Mutations in a minibinder against a peptidase C51 domain

An arginine stood out at this site on the peptidase C51 domain-containing protein from Candidatus Gottesmanbacteria. It offered hydrogen bonds to the binder's backbone at the edge of a largely hydrophobic surface. The structures and outcomes described here came from a computational model, and although plausible, none was checked by experiment.

Target sequence: MKVENVDCVDSININPNRKPMVVTLIKLSTLYACPGFLQCVGFVQAGTALVNGSPLSIDQHAINYATKIPDGYAFIENFSGVNIKVDDLPIWDYDTYGHIAYVLNAYSNHVFQVAEANAPKDGYVGISFKTTDSPNFIGFLRRQ

Starting binder sequence: MLDLFSKDAEEQIKKYEEMMKGMSSKQQLIFLLALAINISQNDEISEEVYEKVAEFAEERFEEALEKNKKQ

The 71-residue binder laid its second helix across the target's Phe43, Val51, Leu104 and Ile127. Its third helix covered the target's Met21, Leu25 and Leu28, and the turn between the helices met that arginine, Arg18. Each step made one mutation in the working design, meaning the best binder up to that point, and was judged against it.

The first step put phenylalanine in place of Leu29, a second-helix residue that rested on the target's Leu50 and Val51. Predicted binding was greatly reduced. The ring kept Leu50 but lost Val51, and the binder's Ile30 and Leu33 lost hydrophobic contacts too. The larger, stiffer side chain probably disturbed how the helix sat.

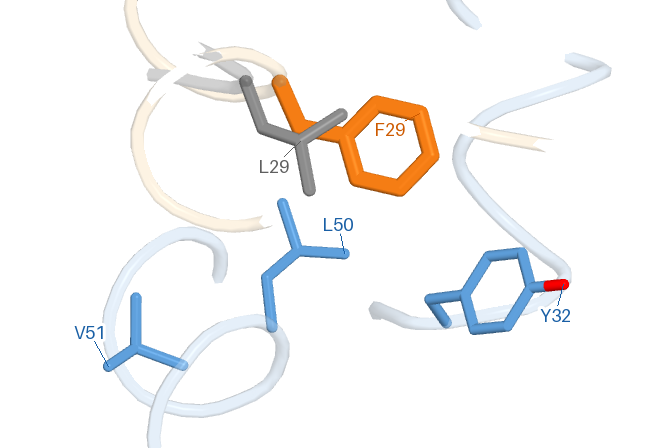
Phenylalanine in place of Leu29 near the target's Leu50 and Val51, with the old side chain gray, the new one orange and target residues blue. Here and below, any dashes link polar atoms that lie close in one sampled model; some don't hold up in repeat predictions, and the text doesn't count them.

Next came methionine in place of Lys26, which lay on the target's Val51, hydrogen-bonded to Asn52 and sat near the like charge of Arg143. The calculation disfavored it. Methionine retained Val51 but had no polar tip for Asn52, suggesting that hydrophobic contact alone was not enough here.

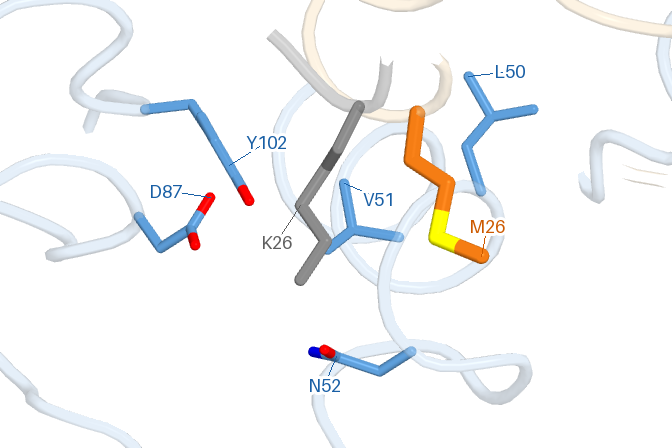
Methionine in place of Lys26, with the target's Val51, Asn52 and Asp87.

In the third helix, tryptophan was tried in place of Tyr50, which packed against the target's Arg18 and Met21 and hydrogen-bonded to the Arg18 backbone. Predicted binding was reduced. Tryptophan touched the same residues without making that bond, so the loss of the hydroxyl or the added bulk may have been responsible.

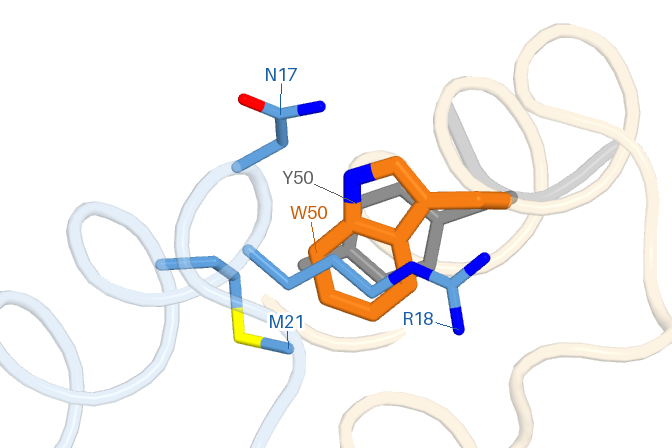
Tryptophan in place of Tyr50, beside the target's Arg18 and Met21.

Glutamine in place of Ala34 altered a second-helix residue facing the target's Phe43 and Ile127. This left predicted binding essentially unchanged. The longer side chain also reached the target's Ala115, but nearby binder residues lost contacts, which perhaps offset the gain.

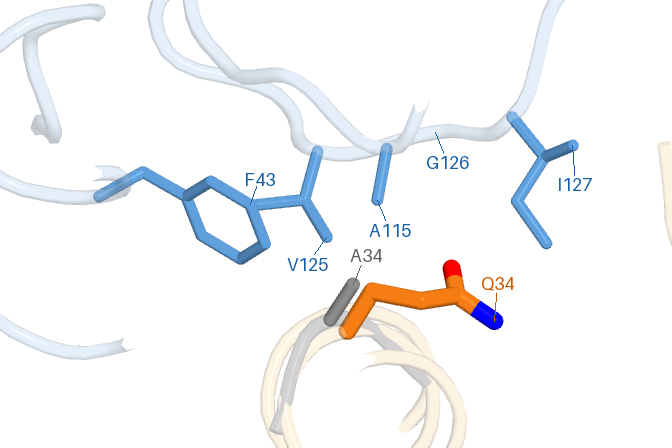
Glutamine in place of Ala34, among the target's Phe43, Ala115 and Ile127.

The following step placed proline in place of Glu62, which leaned on the target's Leu28 from the third helix. The mutation was disfavored by the calculation. Proline made no lasting target contact, and the binder's Leu65 also came away from Leu28. Lacking a backbone amide hydrogen, proline probably distorted the helix.

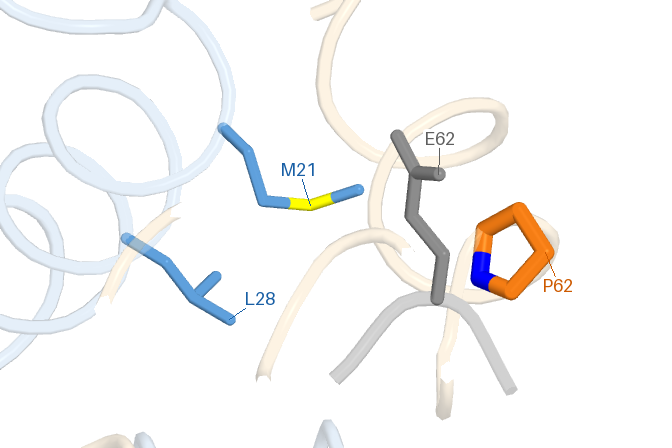
Proline in place of Glu62, with the target's Met21 and Leu28.

Tyrosine in place of Lys26 returned to the residue that met the target's Val51 and Asn52. Predicted binding fell. Like methionine, tyrosine kept Val51 and lost the bond to Asn52. Its hydroxyl, fixed on a rigid ring, was apparently no substitute for a flexible, charged tip.

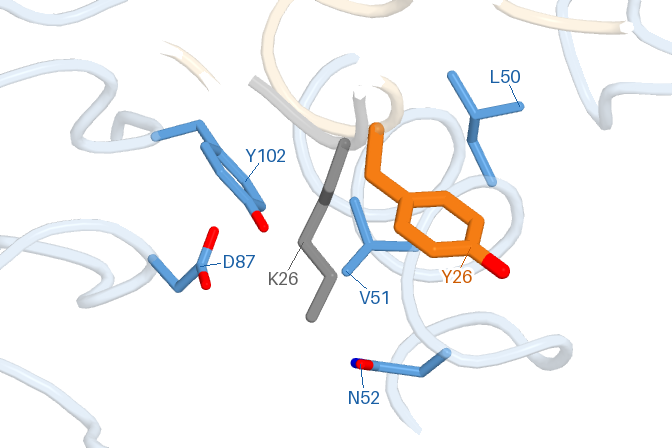
Tyrosine in place of Lys26, near the target's Val51, Asn52 and Asp87.

At the binder's N-terminus, glutamine went in place of Met1, which only grazed the target's Ile127 and Ser128. The calculation showed no real preference. Glutamine settled against the target's Phe129, but a contact at a loose chain end probably counted for little.

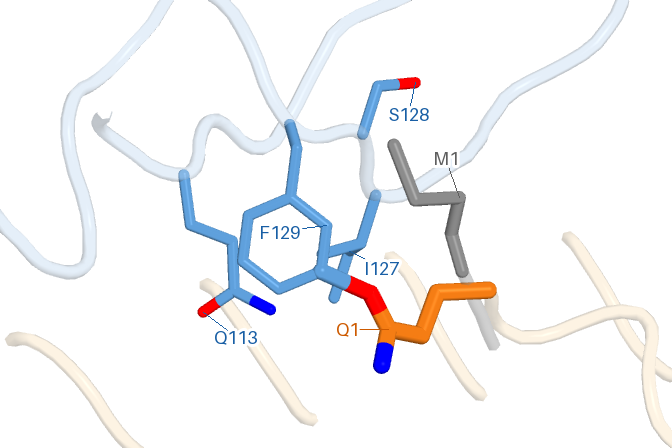
Glutamine in place of Met1, by the target's Ile127, Ser128 and Phe129.

Isoleucine in place of Glu62 was another mutation at the contact with the target's Leu28. Predicted binding stayed about the same. Isoleucine preserved that contact, which suggested that the charge was dispensable and that proline's difficulty had lain in the backbone.

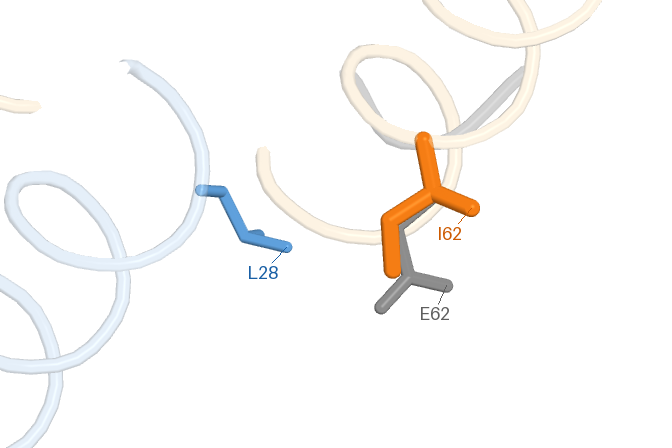
Isoleucine in place of Glu62, against the target's Leu28.

Valine was then tried in place of Ala34, opposite the target's Phe43 and Ile127. It was neither favored nor disfavored. Valine added contacts with the target's Ala115, Val125 and Gly126, while the binder's Asn38 lost its hydrogen bond to the Val125 backbone. As with glutamine, extra bulk seemed to trade one interaction for another.

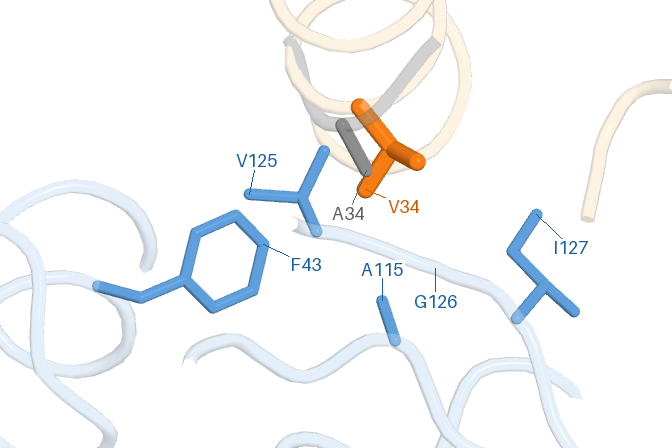
Valine in place of Ala34, with the target's Phe43, Ala115, Val125, Gly126 and Ile127.

The next step set methionine in place of Glu58, a third-helix residue lying on the target's Met21 and Leu25. Predicted binding was improved, and the mutation entered the working design. Methionine had the same partners, so the likely gain came from replacing a carboxylate, which is costly to shield from water, with a side chain matching that nonpolar patch. The binder's Tyr50 lost its hydrogen bond to the target's Arg18, so that bond alone may not explain the tryptophan result.

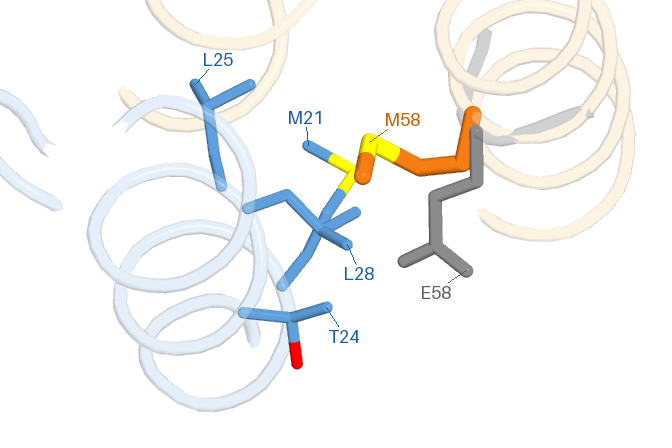
Methionine in place of Glu58, over the target's Met21 and Leu25.

With Met58 present, arginine was introduced in place of Lys26, which in this model simply packed on the target's Val51. The calculation favored it, and it too was carried forward. Arginine kept that packing, hydrogen-bonded to the target's Asn52 and the Val51 backbone, and formed a salt bridge with Asp87. The binder's Gln27 also gained hydrogen bonds to the target's Asn105 and the Leu104 backbone. The long reach and broad, charged end of arginine probably engaged partners that methionine and tyrosine had missed, outweighing the nearby positive charge of the target's Arg143.

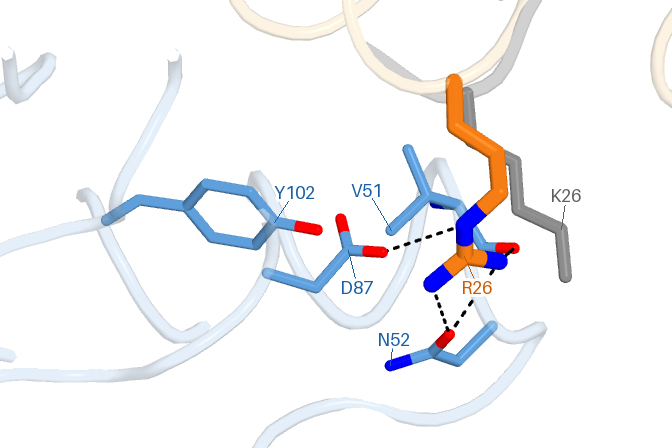
Arginine in place of Lys26, with the target's Val51, Asn52 and Asp87.

Asparagine in place of Met1 changed a residue that by then rested on the target's Phe129. Predicted binding was effectively unchanged. Asparagine merely brushed the target's Ile127, a further sign that the terminus contributed little.

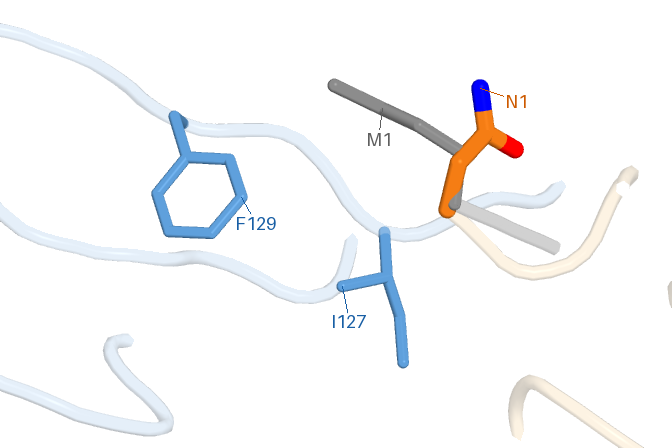
Asparagine in place of Met1, near the target's Ile127 and Phe129.

Lysine in place of Ile37 came next, at a second-helix position nestled among the target's Phe37, Phe43 and Val125. This reduced predicted binding. Lysine kept those contacts and hydrogen-bonded to the Phe37 backbone, but the binder's Ser40 lost its backbone bond to the target's Asn15. The new bond probably could not pay for bringing a charge into hydrophobic surroundings.

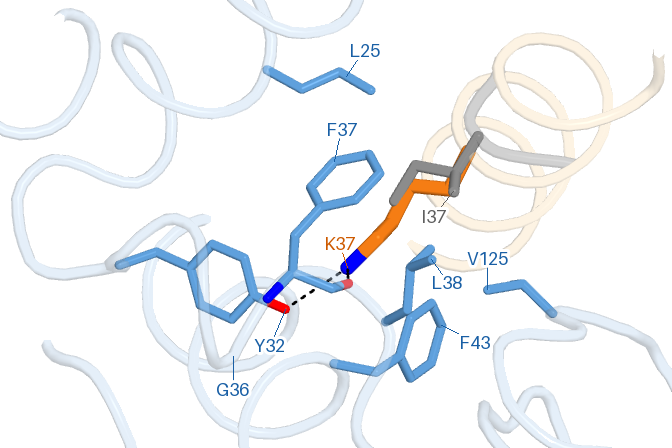
Lysine in place of Ile37, among the target's Phe37, Phe43 and Val125.

Serine went in place of Phe31, whose ring covered the target's Leu104 and Ile127. The calculation disfavored the change. Serine scarcely reached either residue, and the binder's Leu2 lost its hold on the target's Gly126 and Ile127. The ring had likely both covered this patch and supported the binder's N-terminal segment.

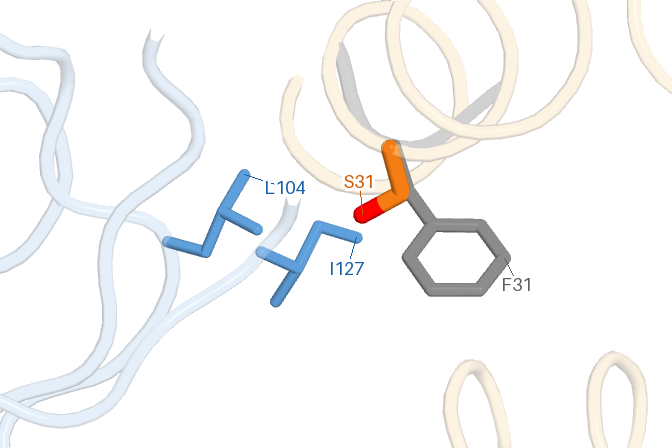
Serine in place of Phe31, facing the target's Leu104 and Ile127.

Tryptophan in place of Ile30 enlarged a residue that touched the target's Gly47, Val51, Tyr102 and Leu104. Predicted binding held roughly steady. The ring picked up the target's Phe43, Val44 and Thr48 while giving up Leu104, and the binder's Arg26 lost its bond to the Val51 backbone. There appeared to be room for bulk, but no net benefit.

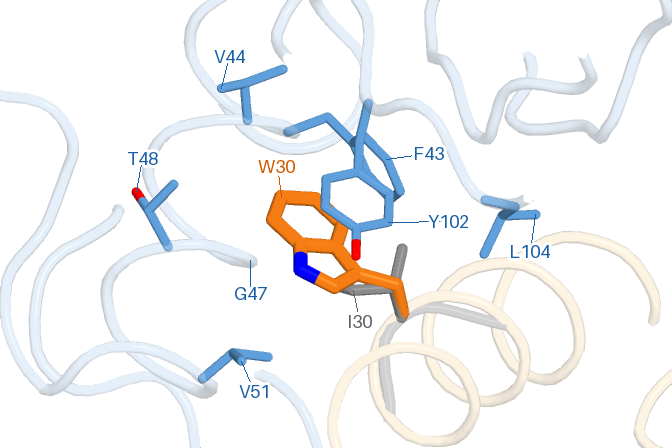
Tryptophan in place of Ile30, with the target's Phe43, Val44, Gly47, Thr48, Val51, Tyr102 and Leu104.

Tyrosine was tried in place of Gln41, which ended the second helix, hydrogen-bonded to the backbone of the target's Asn13, Gly123 and Val125, and packed on Ile14 and Tyr124. The calculation rated the designs about equal. Tyrosine gave up those bonds and lay against the target's Ile12, Ile14, Val22, Phe37 and Leu38. Hydrophobic packing seemed to compensate for the lost polar network.

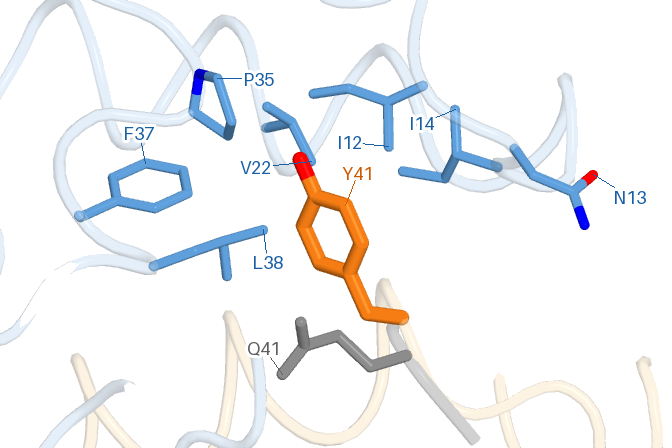
Tyrosine in place of Gln41, near the target's Ile12, Ile14, Val22, Phe37 and Leu38.

The best design overall carried methionine in place of Glu58 and arginine in place of Lys26. Its predicted binding was improved over the start, and the model was confident in its interface.

Final binder sequence: MLDLFSKDAEEQIKKYEEMMKGMSSRQQLIFLLALAINISQNDEISEEVYEKVAEFAMERFEEALEKNKKQ

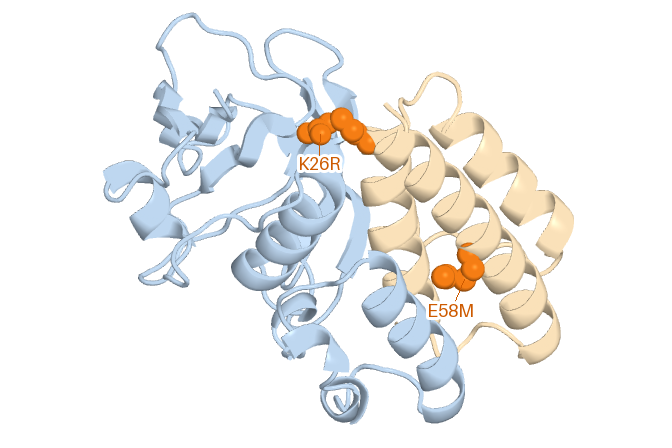
The final complex, with the target pale blue, the binder pale orange and the mutated side chains, Arg26 and Met58, as orange spheres.

Taken together, the predictions favored a hydrophobic core on the binder's second helix: leucine at 29 against the target's Leu50 and Val51, a large nonpolar residue at 31 over Leu104 and Ile127, and isoleucine at 37 among Phe37, Phe43 and Val125. They favored methionine over glutamate at binder position 58, facing the target's Met21 and Leu25, and arginine at 26, reaching its Asn52 and Asp87. Tyrosine was preferred to tryptophan at 50, beside the target's Arg18, which stayed hydrogen-bonded to the binder's turn. Binder positions 1, 30, 34 and 41 tolerated the alternatives tried, as 62 did isoleucine, and added contacts there brought no predicted gain. The calculation argued against phenylalanine at 29, methionine or tyrosine at 26, a small polar residue at 31, a positive charge at 37 and proline within the third helix at 62.